The target was the pyridoxamine 5'-phosphate oxidase N-terminal domain-containing protein from a Syntrophomonadaceae bacterium.

Target sequence: MAVLTDEVKKVLQNTDMWVLATADKDGIPNAVPINFVDILSDTQIMLVDNLMNKTRANLEVNQNVAITAWHEHEGYQIKGQAKVETSGTNFEAAVAMVKKEKPYIDPKGVVIVDITAIYITTPGPDNGKQL

Starting minibinder sequence: QIERLSEEFKNPKAYEFYREAQDLVWQAGFSDGDPEDVRIFLQNYIKWLESLSDGSEEEREGAKVIIEIIKEELAKNPSDFRFYLSR

In silico complex, binder last:
């Protein structure tokens, strides 16, 4: 069971562009940067679907995701299980977050990720270790 | 080409609005978006720019300039969308 520590949260919060990796049913990967993101809890993060295409198609058949994020030379890889929501409280919060900054964008959905593992990508003796 | 556009956009708000339109197009490229999503983003951005009627003169004039530029892009084939007018 993986939970976000304050150190991981600091890195995630100091950048608002996270790279989301998904795969199709055959494991062919897709990786795209997402610039509307947030931490929902110690065990959940969200990424807003404004422009997802292949990513959205992958998530319909494969819930396995990886996220990488870094700030300066500190970084983490987060693995998890994702679901797309197009209504409900999380979606409404995602819409509000986007509209506050860019009222001309209409989000299509929100990707909710239940975190299953966190790995250190920071260079140094702990590189590659699971938290 | 970017320098030429900057000279034509001496209005700071026009430049700001132009940069935002570029960013909307670039975000679609980053996320491998459907070309029609880019069209929708730009159409909604025009509506927002038109809603600035109560803004400063600089904002209203800048919005008018950028709306015309975006409409020119939207008149192109969707596969040819470039917000870099020099291309």

All structures and outcomes described here were computed by prediction, and none was measured in an assay.

The first step, E20M, weakened the modelled interaction. In the binder's second helix, Glu20 had formed a salt bridge with the target's Lys102 and had both hydrogen bonded to and rested against its Tyr104. Methionine still lay against the tyrosine, but its uncharged thioether replaced neither polar interaction. That loss was the likely cost, and the starting design was retained.

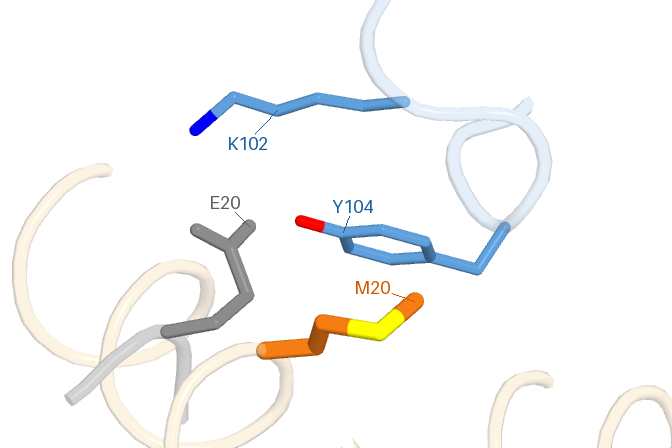
E20M is shown with the old side chain in gray, the new one in orange, and the target's Lys102 and Tyr104 in blue. Throughout, dashed lines are the polar contacts of just the one model drawn; a bond that most other predictions lack is treated as absent in the text.

With F30W/S31Q, further along the same helix, predicted binding was stronger. Phe30 had touched the target's Pro33, and the larger tryptophan ring kept that contact while extending to Met17. Gln31 stayed against the target's Leu51, as serine had, and also reached Ile34. Both side chains probably covered more nonpolar surface, though the gain could not be divided between them. The pair was carried forward in the best design so far.

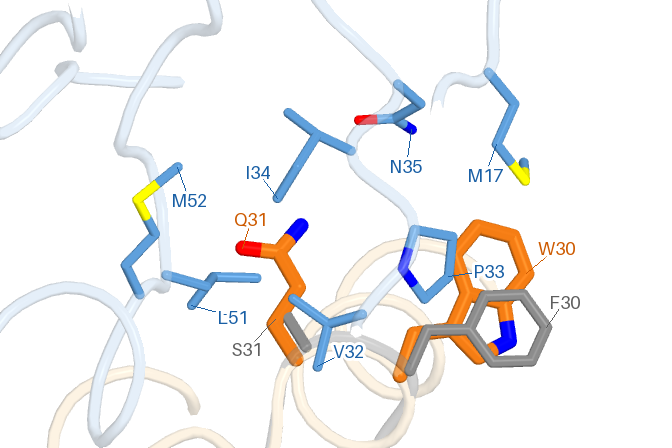
F30W/S31Q is shown beside the target's Met17, Pro33, Ile34, Asn35 and Leu51.

Q31L/F41W was expected to hurt and was set aside. Leu31 held on to the target's Leu51 but lost Ile34. In the binder's third helix, Phe41 had lain against the target's Asn50, Leu51 and Ile105, and tryptophan kept the first two without Ile105. The binder's Asp37 picked up a contact with Leu51. Each substitution thus gave up an isoleucine partner despite being hydrophobic, and either could have been responsible.

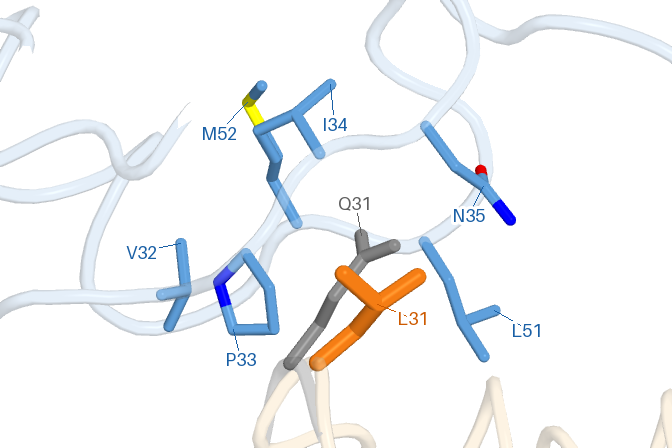
Q31L is shown among the target's Val32, Pro33, Ile34, Asn35, Leu51 and Met52.

Q31L/Y45F also made the modelled interaction weaker than in the best design so far. Leu31 again lost the target's Ile34, this time touching Pro33 and Leu51. Phe45, in the third helix, sat against the target's Tyr104 just as tyrosine had. Elsewhere in the binder, Asp37 gained contact with Leu51, and Asp23 lost its salt bridge to the target's Lys102. Suspicion fell on Leu31, which both this pair and the previous one contained, although it was never tested alone.

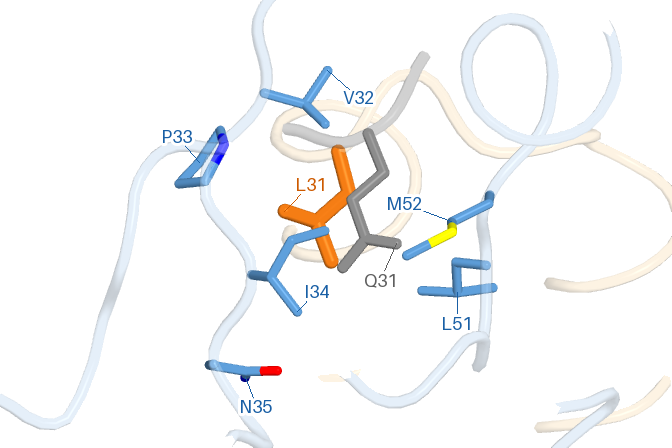
Q31L is shown with the target's Pro33, Ile34, Leu51 and their neighbours.

After D37N/N44H, both in the third helix, predicted binding was weaker. Asp37 had formed a salt bridge with the target's Lys108, whereas asparagine, similar in shape but neutral, only grazed Lys108 and Leu51. His44 preserved the hydrogen bond that Asn44 had made to the target's Asp106. The missing charge was the more obvious explanation, but a cost from histidine could not be excluded. Neither substitution was kept.

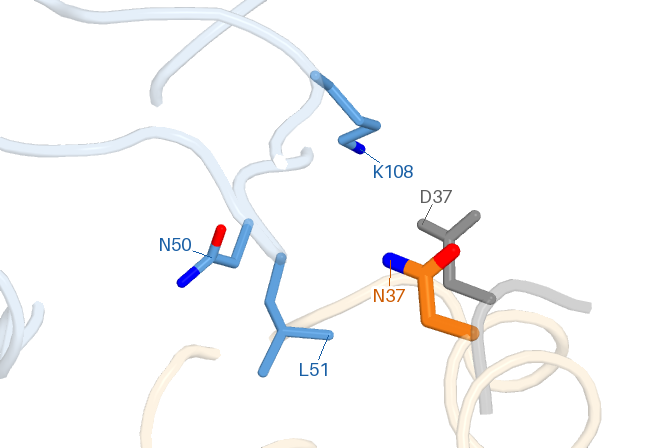
D37N is shown near the target's Asn50, Leu51 and Lys108.

The single substitution Q31V weakened the modelled interaction. Valine kept the target's Leu51 and exchanged Ile34 for Val32, while the binder's Asp23 again lost its salt bridge with Lys102. Like leucine, valine is branched and lacks glutamine's reach and amide, and it is also less comfortable in a helix. The position seemed to suit a long, polar-tipped side chain better than a purely greasy one, and Gln31 stayed.

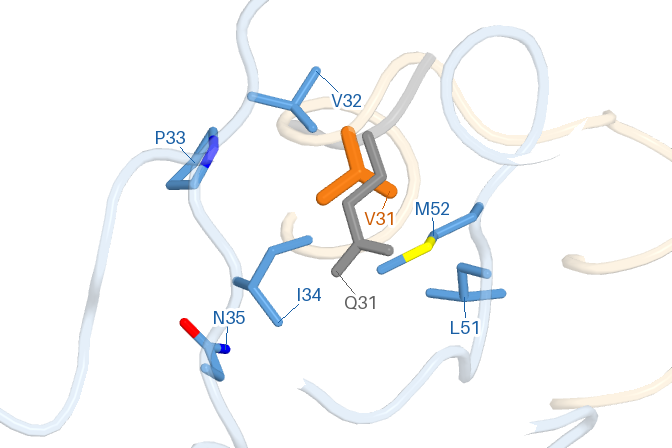
Q31V is shown with the target's Val32, Pro33, Ile34, Asn35, Leu51 and Met52.

D32E, in the loop after the second helix, strengthened predicted binding. Asp32 had both pressed against the target's Lys54 and formed a salt bridge with it. Glutamate retained the salt bridge without the close packing, and the binder's Gln27 settled against the target's Asn35. The extra methylene may have let the charges pair at a more comfortable distance, though the contacts alone did not establish that. This became the best design so far.

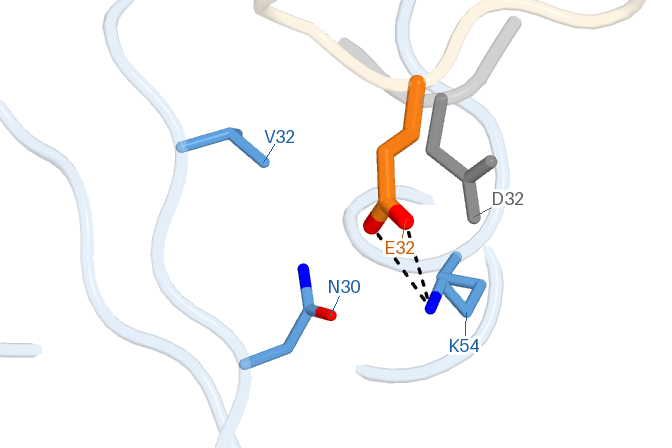
D32E is shown beside the target's Asn30, Val32 and Lys54.

With E32T/F41E, the modelled interaction got much weaker, and the pair was dropped. Thr32 touched the target's Leu51 but had no charge to offer Lys54. Glu41 kept only Leu51 of phenylalanine's partners, losing Asn50 and Ile105 and placing a carboxylate on a largely hydrophobic patch. The disturbance spread along the binder: Ala28 lost Leu51, Gln31 lost Ile34, and Asp37 traded its Lys108 salt bridge for a hydrogen bond to the target's Asn53. Both substitutions looked chemically unfavorable, and this step could not separate them.

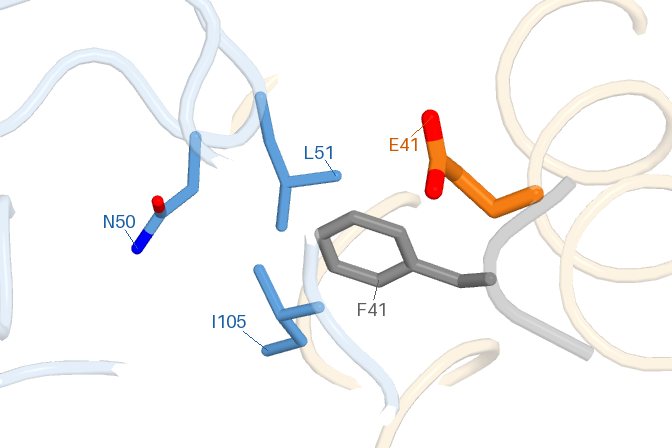
F41E is shown against the target's Asn50, Leu51 and Ile105.

F41L/Y45F was expected to help, and it entered the best design so far. Leu41 gave up the target's Asn50 but kept Leu51 and Ile105, the latter being a partner that both tryptophan and glutamate had lost. Phe45 remained against the target's Tyr104, where the hydroxyl of Tyr45 had made no evident bond. No new contact explained the gain. A compact aliphatic side chain may simply have fitted better at position 41, but the credit belonged to the pair.

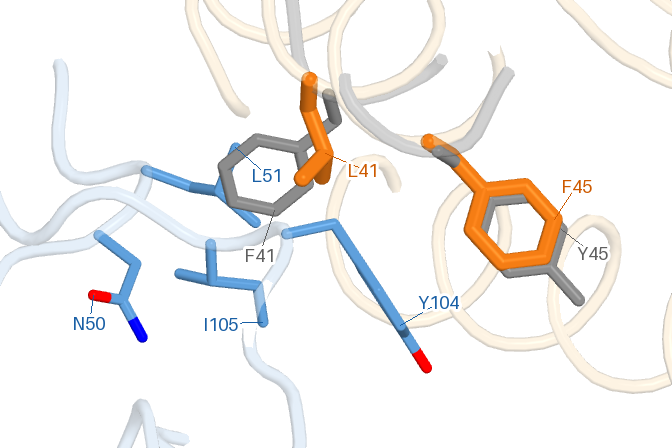
F41L/Y45F is shown with the target's Asn50, Leu51, Tyr104 and Ile105.

D23N/Q27M, in the second helix, left predicted binding about the same and was not adopted. Asn23 only brushed the target's Lys102, so that salt bridge was gone. Met27 lost glutamine's hydrogen bond to the target's Asn35 but still lay against it, and reached Met17 as the binder's Trp30 lost touch with that residue. New hydrogen bonds ran from the binder's Gln31 to the backbone of the target's Pro33, and from the backbone of Glu32 to the target's Asn53. Gains and losses may have cancelled.

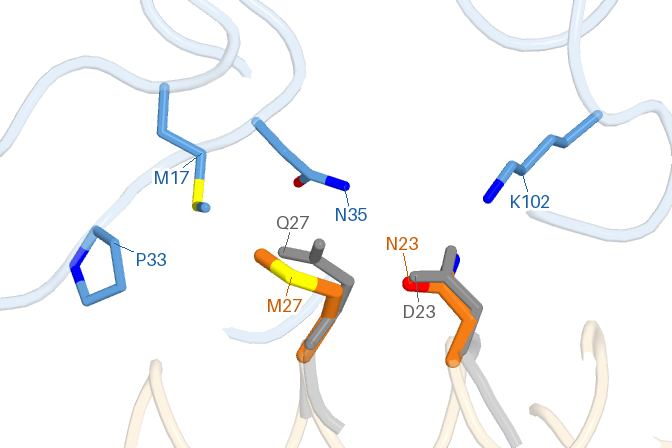
D23N/Q27M is shown beside the target's Met17, Pro33, Asn35 and Lys102.

E32T on its own made predicted binding far weaker. Glu32 had by then been resting on the target's Val32 as well as pairing with Lys54, and the short, neutral threonine exchanged both for a contact with Leu51. The binder also lost the salt bridges from Asp23 to Lys102 and from Asp37 to Lys108, along with the packing of Glu20 against Lys102. This suggested that an acid at position 32 helped hold the whole binder in register, and that threonine could have accounted for much of the earlier loss with E32T/F41E. Glutamate was retained.

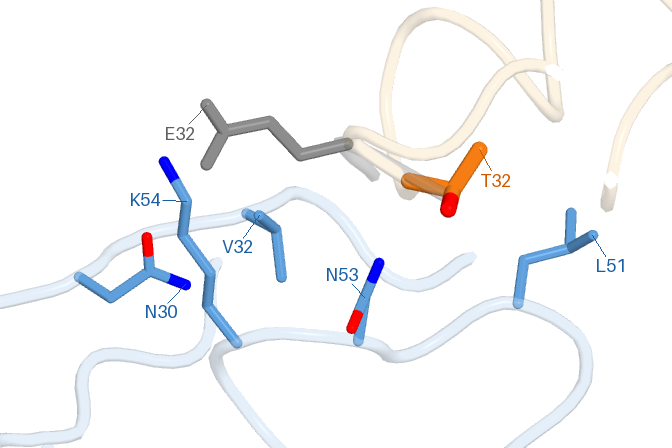
E32T is shown with the target's Asn30, Val32, Leu51, Asn53 and Lys54.

The modelled interaction weakened with W30V/F45M, which removed aromatic rings from the second and third helices. Val30 still touched the target's Pro33 but fell short of Met17. Met45 stayed on the target's Tyr104, while the binder's Glu20 stopped packing against Lys102 and Tyr104. Reduced coverage at position 30 or the loss of a flat ring at position 45 could each have contributed, and both aromatics were kept.

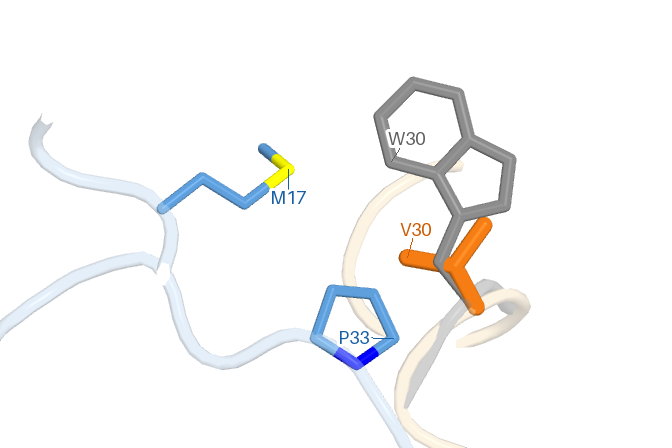
W30V is shown next to the target's Met17 and Pro33.

Y15R made no appreciable difference to predicted binding. Neither tyrosine nor arginine at this position early in the second helix had a lasting contact with the target, which probably explained why so different a side chain was tolerated. Tyr15 remained.

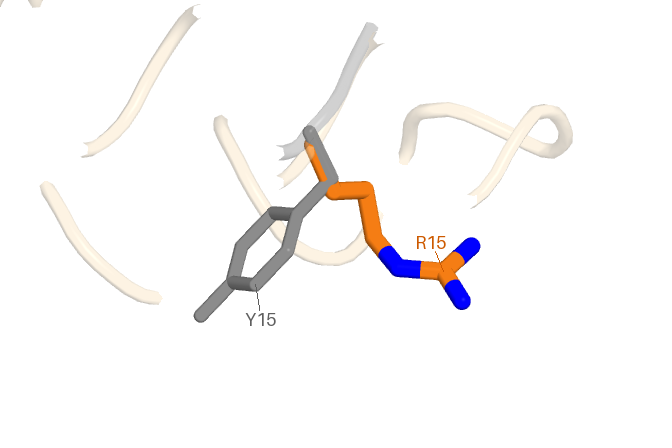
Y15R is shown with no target residue close enough to draw.

The modelled interaction was essentially unchanged by E57P/S79A. Position 57 in the binder's fourth helix and position 79 in a loop made no consistent contact with the target before or after. Even the proline carried no evident cost there, and the pair was not taken forward.

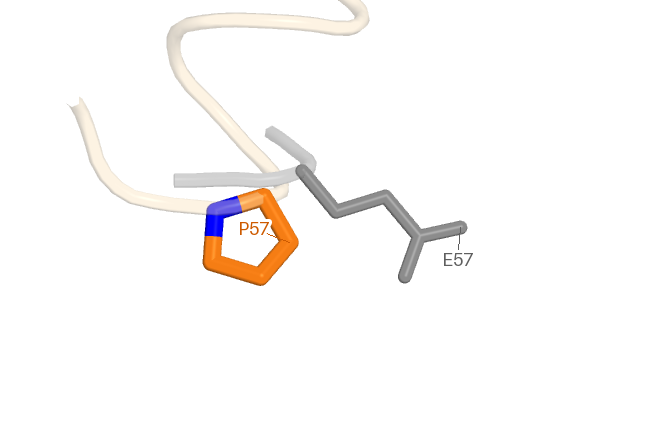
E57P is shown without target residues, none being near enough to draw.

I66V likewise left predicted binding where it was. It trimmed a methyl group from a fourth-helix side chain that did not engage the target in either form, so the best design so far kept its isoleucine.

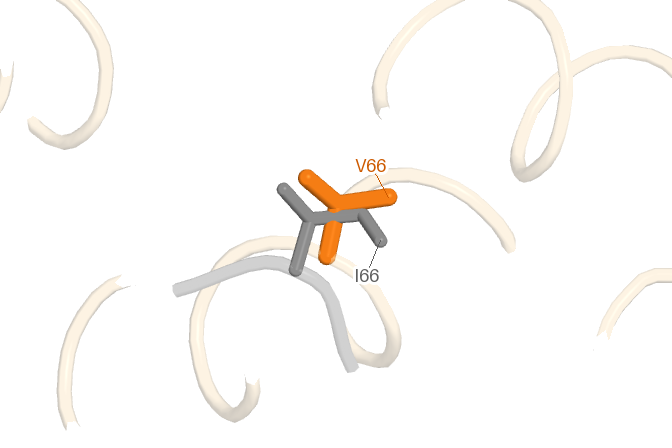
I66V is shown, with no target residue within drawing range.

G29Y/W30T, near the end of the second helix, was expected to hurt. Tyr29 found no stable partner on the target, just as glycine had not. Thr30, like valine before it, kept the target's Pro33 and lost Met17, and a new hydrogen bond from the binder's Glu32 backbone to the target's Asn53 apparently did not compensate. The repeated pattern argued for a large side chain at position 30, although neither small residue was tested alone. The pair was discarded.

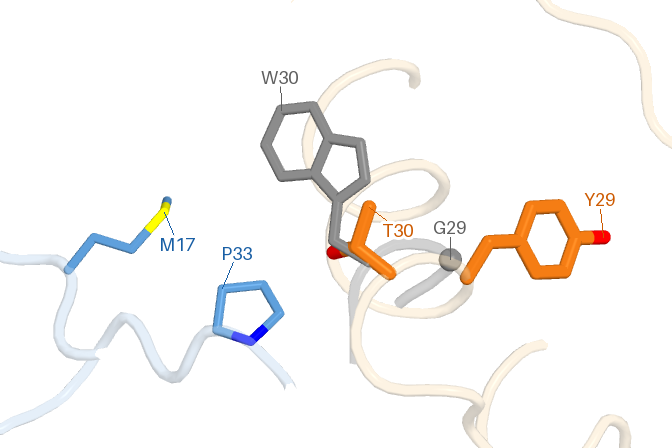
G29Y/W30T is shown near the target's Met17 and Pro33.

D23P gave weaker predicted binding and was not kept. Proline abolished the salt bridge to the target's Lys102 and made no lasting contact of its own. Along the same binder helix, Glu20 stopped packing against Lys102, Gln27 lost its hydrogen bond to Asn35, and Ala28 lost Leu51. The target's Leu51 instead gained a backbone hydrogen bond with the binder's Asp34 and a contact with Asp37. Since D23N/Q27M had lost the same salt bridge without a net penalty, distortion of the helix by proline was a plausible part of the cost.

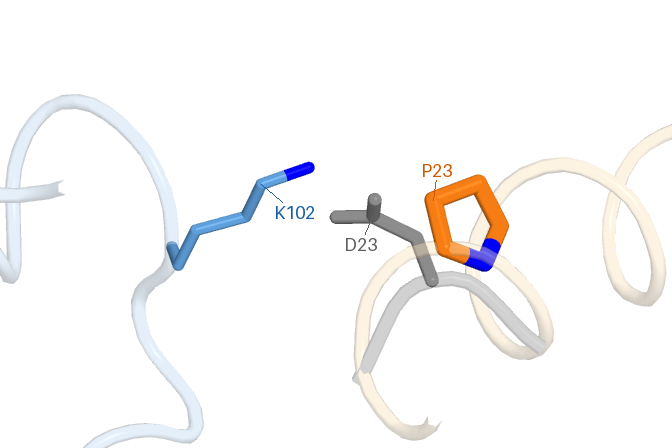
D23P is shown beside the target's Lys102.

With G33H, the modelled interaction got weaker, and glycine stayed. Both residues at this binder loop position only skimmed the target's Leu51 and Asn53, and the one loss was the distant packing of the binder's Glu20 against Lys102. The contacts did not really explain the result. Glycine may have allowed a backbone turn that helped place the adjacent Glu32.

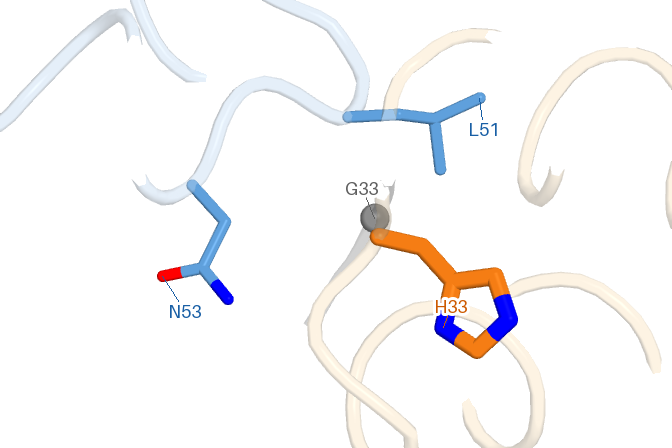
G33H is shown near the target's Leu51 and Asn53.

The best design overall carried F30W/S31Q/D32E/F41L/Y45F. Its predicted binding was far stronger than that of the starting design, and its interface was modelled with confidence.

Final sequence: QIERLSEEFKNPKAYEFYREAQDLVWQAGWQEGDPEDVRILLQNFIKWLESLSDGSEEEREGAKVIIEIIKEELAKNPSDFRFYLSR

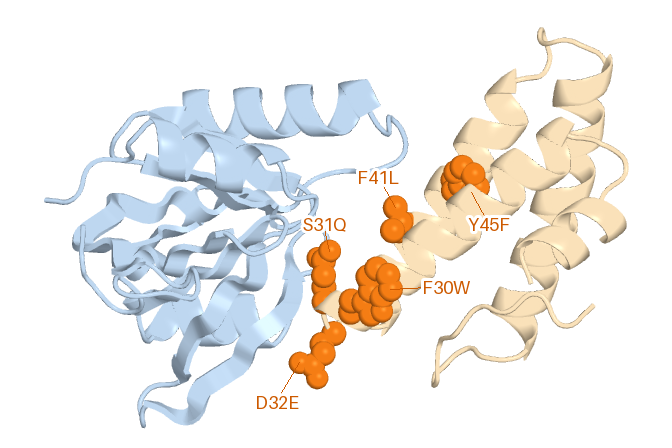
The whole final complex is shown with the target in pale blue, the binder in pale orange, and the side chains that differ from the start as orange spheres.

Taken together, the predictions favored a binder that met the target's lysines with acids. The clearest case was position 32 opposite Lys54, where glutamate outperformed aspartate and threonine was very costly. Glu20 was favored against Lys102 and Tyr104, and probably Asp37 against Lys108, while the Asp23 bridge to Lys102 seemed more negotiable.

Between these charges, the predictions favored hydrophobic side chains of the appropriate size: a large aromatic at position 30 spanning the target's Met17 and Pro33, leucine at 41 against Leu51 and Ile105, and phenylalanine at 45 against Tyr104. Position 31 did best with glutamine, which in the final model lay on the target's Ile34 and Leu51 and hydrogen bonded to Asn35. The binder's Gln27 and Asn44 added hydrogen bonds to Asn35 and Asp106, respectively. Its Leu24 and Trp48 flanked the target's Tyr104 and its Ala28 touched Leu51, though these three were never varied.

The predictions argued against neutral residues at positions 20 and 32, valine at 31, proline at 23 and histidine in place of Gly33. On the weaker evidence of paired substitutions, they also disfavored small residues at 30, leucine at 31, and tryptophan or glutamate at 41. The substitutions at 15, 57, 66 and 79, away from the interface, offered no predicted gain.